The target is GreA, a bacterial transcription elongation factor, shown here as a sequence that may be only part of the full protein. GreA helps RNA polymerase restart after it backtracks and stalls.

Target sequence: MRIMAKKQISKSGAAKLREELDYLVTVRRAEMAQKLKEARAQGDLSENAEYDEAKNEQAIMEAQIMEIQYTLDNSEIVDDNASIDEVGLGSTIKIKNFRTGKIETLQIVSSNEANFKEGKISDESPIGKGAMKKKVGDNFLIEAPAGELKFEILEISK

The binder is a small protein of three helices.

Starting binder sequence: SLYNLSPRDRRLRRKFRRVLPAAKYQLLLVPASEAQAAGNEGEEALKKVIDEVESPDLKKYLESKLEKFREYVKGMIAMGQ

Computed backbone of the complex, before any changes:
């Protein structure tokens, strides 16, 4: 029987997950319980859209708690001493867009952690794929319908 | 014409010129599986600006740019497959 490889997360990644878990359990849970209590006080629950919405938000929050707990319980924590020689999963990169001159800092994460509005992009996004395995000073090209877009890796950190 | 736009329509044109590149850039930050949803969000933001425009000439001009954005989204989706 083959042994399945255990998922790995960085020490700093694990610390962030533990902090998020603590916030959800100690703060958000109480807030949701109060929100549901207030929605119930407004009358007939069978037609109460506010109650239904609050129940949905609670379910989403409890699913988040379970997911974080599962990740922490089933992942191997590895040291944050990983090389910054090249871009990899978990890397924070500073890139320059040659067309606009803009400089932007992004973190490349797995798809389940992606939130582009927080600067966390999937390794499967065009920029994520283009930057993967690049080194400081490297350029990479992205094909877009209007032509090629060129970026430079200015910095890599974790 | 686009020559003598009201102050309001000039502000809306500037807003459109800011929103369009941001919407295109967003498509570089998401995987192909999310590209249509990101494109829909960008299209909605652009339409909202166009709907407020008073000048028929400016509205027609911006609608042509919106159509180019739709083609850009289709291209991004096709390239990601």
């Amino acid at each position: 029987m083959r042994i399945m490889a255990k998922k790995q997360i960085s020490k700093s990644g694990a610390a962030k997950l533990r902090e998020e878990l603590d916030y959800l359990v100690t703060v958000r849970r109480a807030e949701m319980a109060q929100k549901l209590k207030e929605a119930r006080a407004q009358g007939d629950l069978s037609e109460n859209a506010e109650y239904d919405e609050a129940k949905n938000e609670q379910a989403i929050m409890e699913a988040q708690i379970m997911e974080i707990q599962y990740t922490l319980d089933n992942s191997e924590i590895v040291d944050d001493n990983a090389s910054i020689d090249e871009v990899g999963l978990g890397s924070t990169i500073k890139i320059k867009n040659f067309r606009t001159g803009k400089i932007e800092t992004l973190q490349i994460v797995s798809s389940n952690e992606a939130n582009f509005k927080e600067g966390k992009i999937s390794d499967e996004s065009p920029i994520g794929k283009g930057a993967m395995k690049k080194k400081v000073g490297d350029n990479f090209l992205i094909e877009a319908p209007a032509g090629e877009l060129k970026f430079e890796i200015l910095e890599i950190s974790k | 014409s686009l020559y003598n736009l009201s102050p309001r329509d000039r502000r809306l044109r500037r807003k459109f010129r800011r929103v369009l590149p941001a919407a295109k850039y967003q498509l570089l930050l998401v995987p192909a599986s999310e590209a249509q949803a990101a494109g829909n969000e960008g299209e909605e933001a652009l339409k909202k600006v166009i709907d407020e425009v008073e000048s028929p000439d400016l509205k027609k001009y911006l609608e042509s740019k919106l159509e180019k954005f739709r083609e850009y989204v289709k291209g991004m989706i096709a390239m990601g497959q």

The site on the target is mostly strands, with short helical stretches and loops. Nonpolar target residues I127, L149 and F151 form one part, A144 and P145 another, and F116 and I121 a third. Charged residues sit among them, notably E104 and K117. The binder's first helix and the loop after it cover much of this surface, helix 2 reaches K117, and helix 3 lies along A144 and P145. All structures here are models, and every verdict on binding is computed from them, not measured at the bench. The starting design is the first incumbent.

Round 1 pairs two mutations, L28->E and P31->E. In the incumbent, binder L28, on helix 1, packs against target I127 and L149 and pairs with I127 through a backbone H-bond. Binder P31, in the following loop, rests on target S122 and E124. The double mutant is expected to be a much weaker binder, and the incumbent stays. The model offers no trustworthy placement, so there are no new contacts to read. Putting negative charge against nonpolar I127 and L149 is a likely problem, but the pair cannot show which mutation costs more.

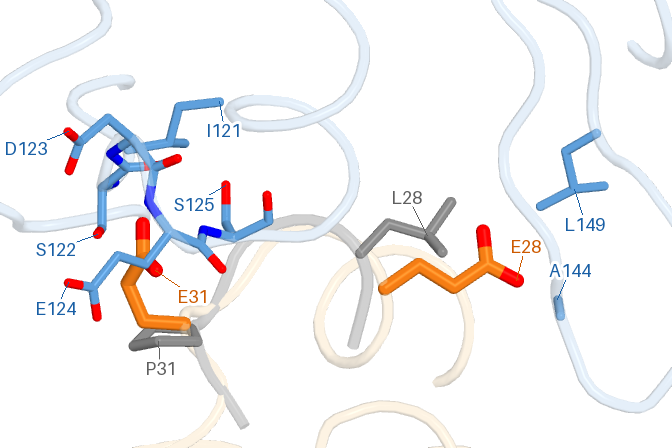
L28->E and P31->E, with the variant laid onto the earlier design's pose: old side chains gray, new ones orange, and target residues including S122, E124 and L149 blue. The close-ups each come from a single predicted structure, whose polar contacts are dashed; a bond that most other predictions lack is treated as absent in the text.

Round 2 also carries two mutations, P21->Q and Q26->N, both on helix 1. Binder P21 has no lasting contact with the target; binder Q26 packs against target F116. This version is predicted to strengthen binding, and it becomes the incumbent. Q21 still makes no lasting contact, and N26 still packs against F116. The contacts therefore don't explain the gain, and it belongs to the pair rather than to either mutation.

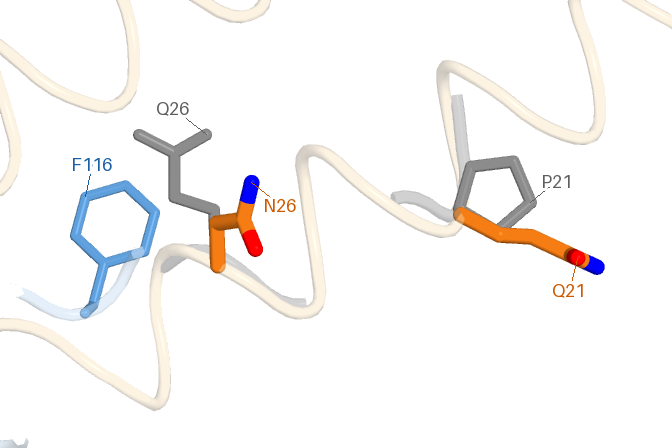
P21->Q and Q26->N, drawn with target F116.

Round 3 is a single mutation, Y25->F, on helix 1. Binder Y25 packs against target E104, I127 and F151 and also forms an H-bond to E104. By the model, the change leaves binding about where it was, so the incumbent stands. F25 keeps all the packing and loses the H-bond. Elsewhere, binder L29 picks up target L106 while P31 lets go of S122. The shared aromatic ring probably matters more here than the hydroxyl.

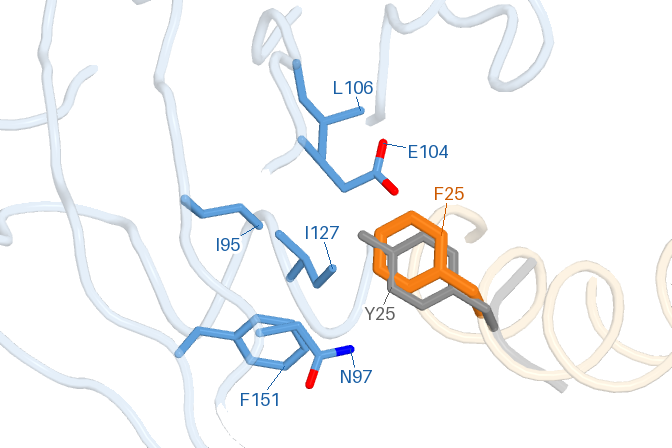
Y25->F, drawn with target residues including E104, I127 and F151.

Round 4 returns to the loop with P31->L alone. Binder P31 touches target S122 and E124. The mutant is much less likely to bind, by the model, and is not carried forward. Yet L31 touches the same two residues, and L29 gains L106. The H-bond from binder Y25 to E104 disappears, but round 3 loses that bond at little predicted cost. The listed contacts don't account for so large a drop.

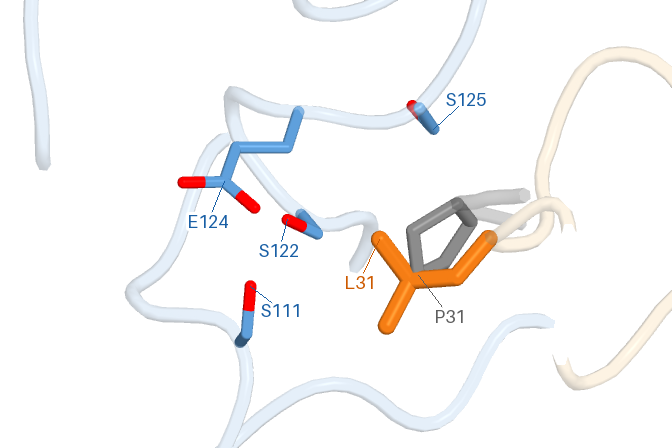
P31->L, drawn with target residues including S122 and E124.

Round 5 changes two methionines on helix 3, M76->K and M79->E. Binder M76 packs against target A144 and P145; binder M79 covers the same two and E143. Together the mutations are predicted to weaken binding severely, and the incumbent remains. No reliable placement comes out of the model, so the new side chains' contacts are unknown. A plausible reason is that both swaps put charge where nonpolar side chains had met alanine and proline. How the loss divides between them is open.

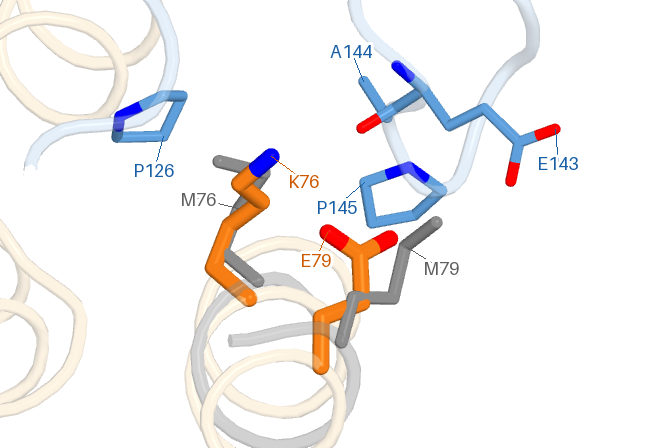
M76->K and M79->E, with the variant laid onto the earlier design's pose, beside target residues including E143, A144 and P145.

Round 6 is E41->K, on helix 2. Binder E41 forms a salt bridge with target K117. With lysine there, the design is expected to be a far weaker binder, and the incumbent holds. K41 settles on no target residue, and binder V30 loses its packing on F116. Charge offers a simple reading: an attractive pair becomes two positive groups that repel.

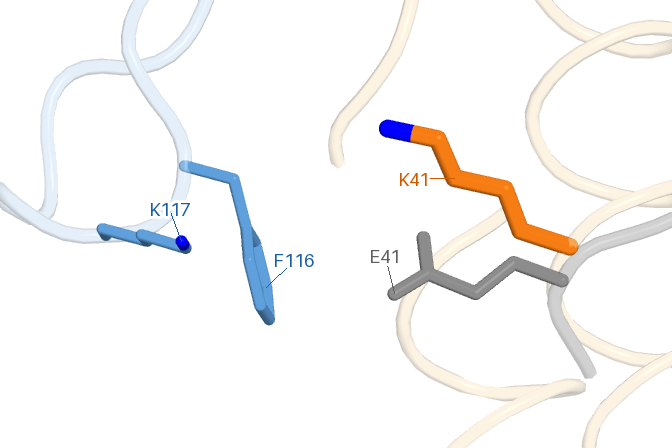
E41->K, drawn with target F116 and K117.

Round 7 makes neighboring mutations on helix 1, L28->F and L29->K. Binder L28 packs on target I127 and L149 and has its backbone H-bond to I127; binder L29 packs on F116 and I121. The pair is predicted to weaken binding, though less drastically than the charge swap at E41, and it is dropped. On paper the contacts grow. F28 keeps the old ones and adds P126, I142 and A144, while K29 keeps its packing and gains a salt bridge with E104. More contacts do not mean a better prediction here, and the contacts leave the loss unexplained.

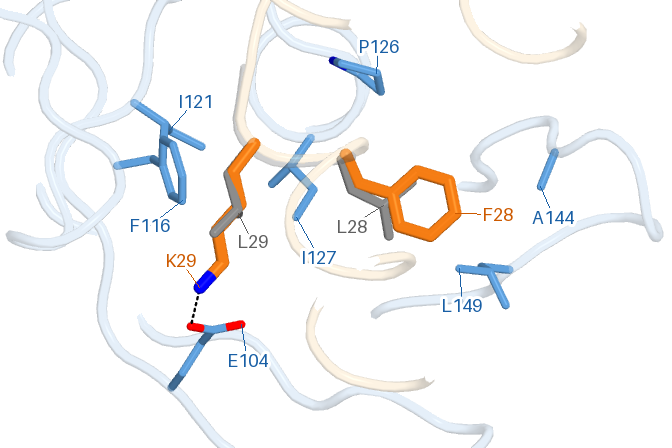
L28->F and L29->K, drawn with target residues including E104, F116, I127 and L149.

Round 8 combines L28->E with V30->G. Binder L28 holds the I127 and L149 patch as before, and binder V30, at the start of the loop, packs on target F116. This design is much less likely to bind, by the model, so the incumbent is unchanged. The complex has no dependable pose, and neither new residue can be assigned contacts. Glutamate's charge suits the nonpolar patch poorly, and glycine has no side chain to cover F116, but the two effects are not separated.

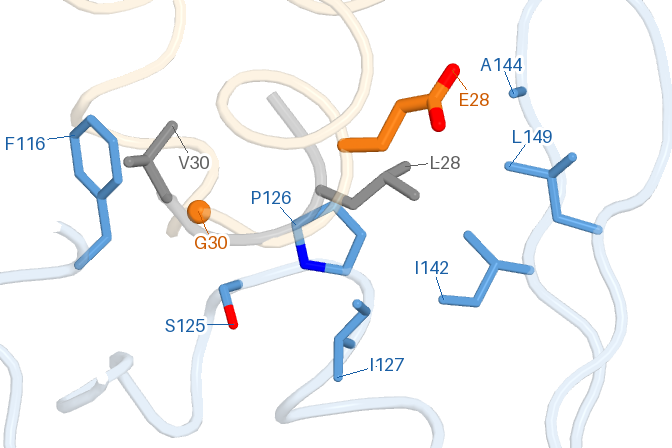
L28->E and V30->G, with the variant laid onto the earlier design's pose, near target residues including F116, I127 and L149.

Round 9 joins mutations on two helices, L29->G and Y72->N. Binder L29, on helix 1, packs against target F116 and I121; binder Y72, on helix 3, packs against A144 and P145. The result is expected to bind far more weakly, and the incumbent stays. Again the model cannot place the binder with confidence. Both mutations remove nonpolar surface, which probably hurts, but blame cannot be assigned to one.

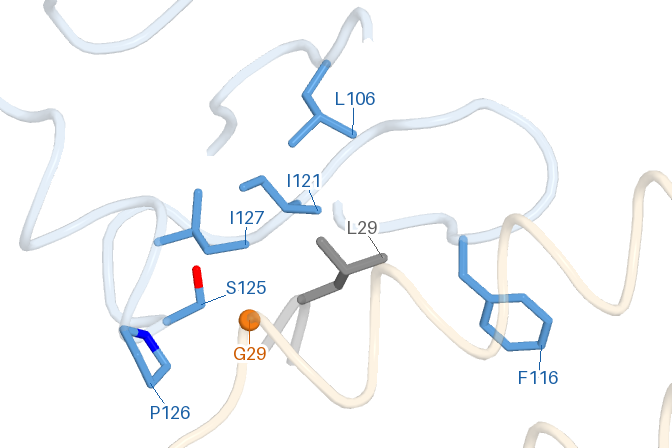
L29->G, drawn with target residues including F116 and I121.

Round 10 keeps both positions nonpolar: L28->M and L29->F. The old leucines cover target I127 and L149 from position 28, and F116 and I121 from position 29. Even so, the prediction is a much weaker binder, and the pair is set aside. With no dependable pose, the contacts cannot say why. Nonpolar character alone evidently does not secure a good prediction for this pair.

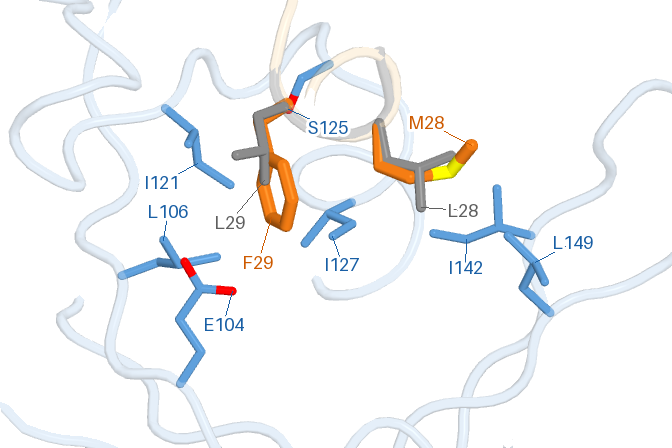
L28->M and L29->F, with the variant laid onto the earlier design's pose, near target residues including I121, I127 and L149.

Round 11 revisits helix 2 with E41->N. The incumbent's E41 still pairs with target K117. Asparagine is predicted to weaken binding, by a smaller step than lysine at the same position, and E41 is retained. N41 makes no lasting contact, and V30 again loses F116. The order fits charge: glutamate attracts K117, asparagine is neutral, and lysine repels it.

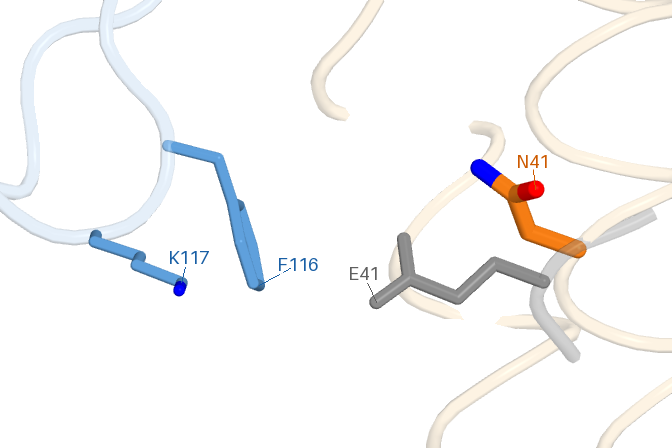
E41->N, drawn with target F116 and K117.

Round 12 is Y72->R, alone on helix 3. Binder Y72 lays its aromatic side chain against target A144 and P145. The mutant is expected to be a far weaker binder, leaving the incumbent in place. R72 has only marginal contact with P145 and A146. Arginine's charged, flexible side chain probably replaces the tyrosine ring poorly on this nonpolar surface.

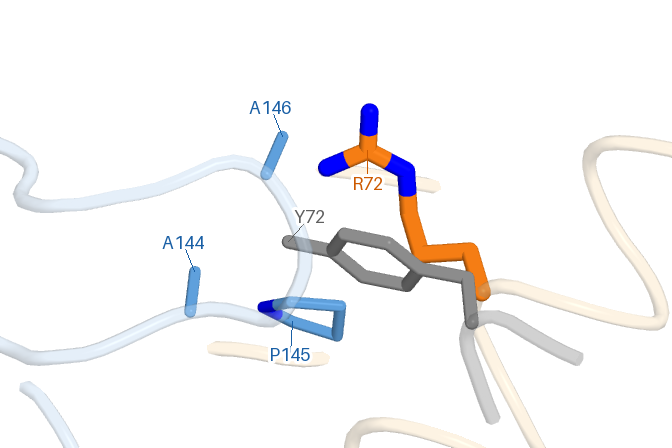
Y72->R, drawn with target A144, P145 and A146.

Round 13 tests L28->M by itself. Binder L28 has its packing on target I127 and L149 and its backbone H-bond to I127. Methionine makes the design less likely to bind, by the model, and leucine is kept. M28 retains every one of those contacts, so they don't explain the loss. The two side chains differ in shape and flexibility, but the model does not show that this is the cause.

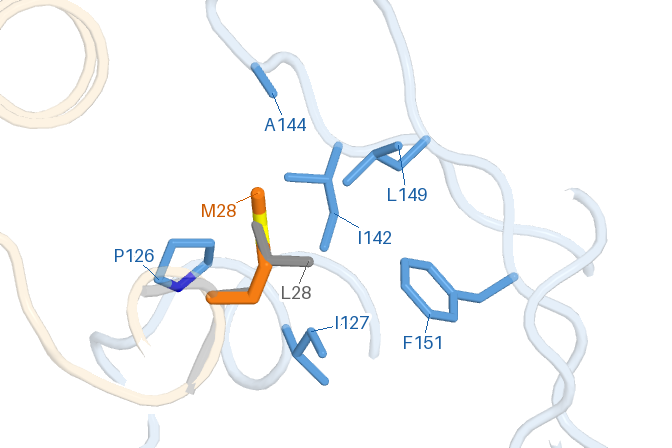
L28->M, drawn with target residues including I127, L149 and F151.

Round 14 is L28->K, at the same helix 1 position and against the same I127 and L149 patch. The lysine variant is predicted to weaken binding greatly, and the incumbent survives. There is no trustworthy pose from which to read K28's contacts. A positive charge facing mainly nonpolar target residues is the likely difficulty.

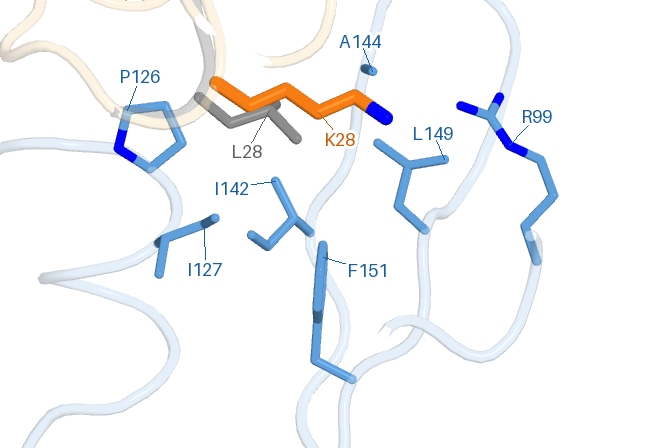
L28->K, with the variant laid onto the earlier design's pose, near target residues including I127, I142 and L149.

Round 15 moves to helix 2 with A35->M. Binder A35 makes no lasting contact with the target. The mutant is expected to be a stronger binder and takes over as the incumbent. M35 now packs against target P126. The longer nonpolar side chain probably helps by covering a proline that alanine does not reach.

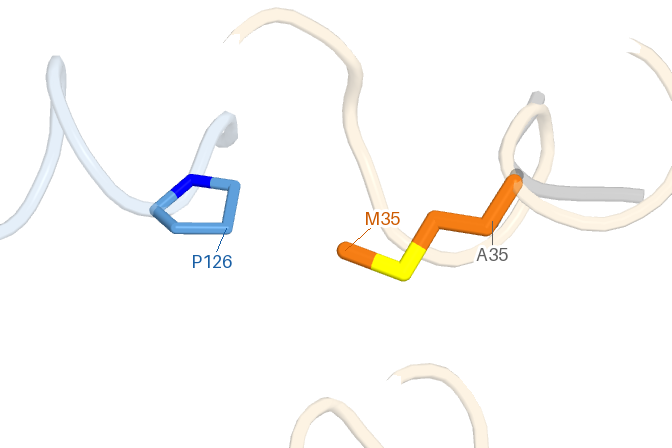
A35->M, drawn with target P126.

Round 16 places L28->E alone in this new background. Here binder L28 packs on target P126, I127, L149 and F151 and keeps its backbone H-bond to I127. The mutation is predicted to weaken binding by a wide margin, so it goes no further. This time the contacts can be read: E28 keeps the backbone bond, I127 and L149, adds I142, and loses P126 and F151. Negative charge among these nonpolar residues is a reasonable explanation.

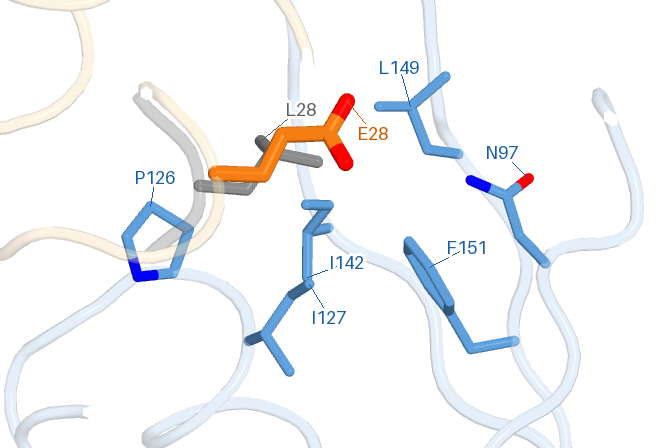
L28->E, drawn with target residues including P126, I127, I142, L149 and F151.

Round 17 is Q21->R, on helix 1. Binder Q21 only grazes target T100. Binding is predicted to be essentially unchanged, and Q21 stays in the incumbent. R21 makes no lasting contact, which fits a position at the margin of the interface.

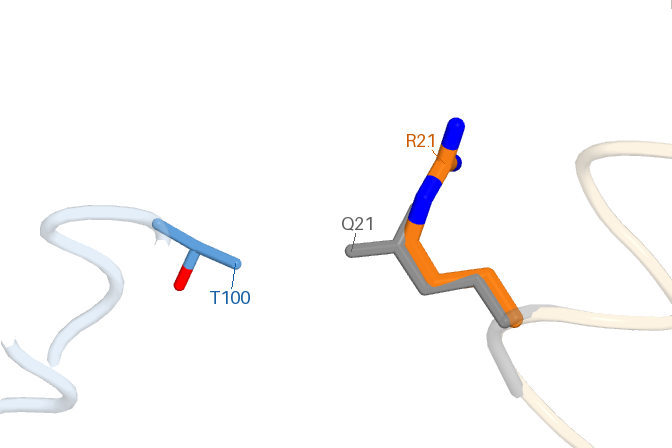
Q21->R, drawn with target T100.

Round 18 is N26->K, also on helix 1. Binder N26 packs against target F116. Lysine is expected to give a weaker binder, and the incumbent is kept. K26 still packs on F116, but V30 loses that residue and E41 loses its salt bridge with K117. An added positive charge near K117 may disturb this corner.

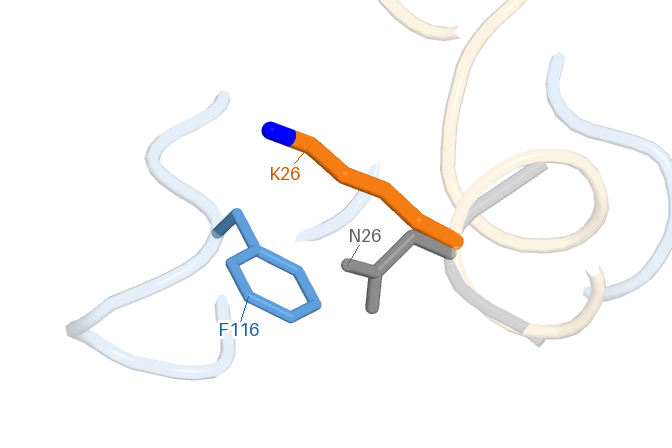
N26->K, drawn with target F116.

The overall best is therefore the incumbent from round 15, which carries P21->Q, Q26->N and A35->M. It is predicted to bind much more strongly than the starting design, and its modelled interface is confident.

Final binder sequence: SLYNLSPRDRRLRRKFRRVLQAAKYNLLLVPASEMQAAGNEGEEALKKVIDEVESPDLKKYLESKLEKFREYVKGMIAMGQ

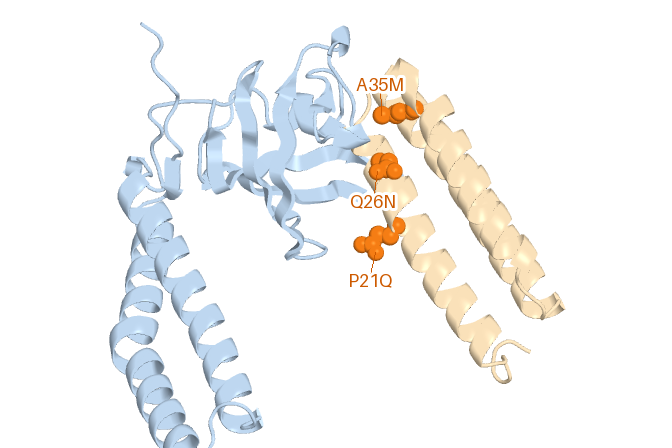
The whole final complex, with the target pale blue, the binder pale orange, and the side chains that differ from the start shown as orange spheres.

For this target, the predictions favor a binder that keeps its nonpolar contacts and places charge sparingly. Position 28 wants leucine against I127 and L149: glutamate and lysine are both predicted to be very costly, and even methionine is worse. Position 25 wants an aromatic ring, with or without tyrosine's H-bond to E104. Position 35 gains from a methionine that reaches P126. Position 41 wants a negative charge facing K117.

On helix 3, position 72 favors tyrosine over arginine beside A144 and P145. Methionines at 76 and 79 suit the same surface, though their replacements were tried only together. Proline at 31 is worth keeping, for reasons the contacts do not reveal. Leucine at 29 and valine at 30 also look useful, but they were changed only alongside other residues. Near F116, asparagine at 26 is preferred to lysine, while its advantage over glutamine is not separated from the change at 21. Position 21 itself tolerates glutamine or arginine.

What to avoid is charge on the nonpolar patches, positive charge near K117, and the assumption that added contacts must improve a design.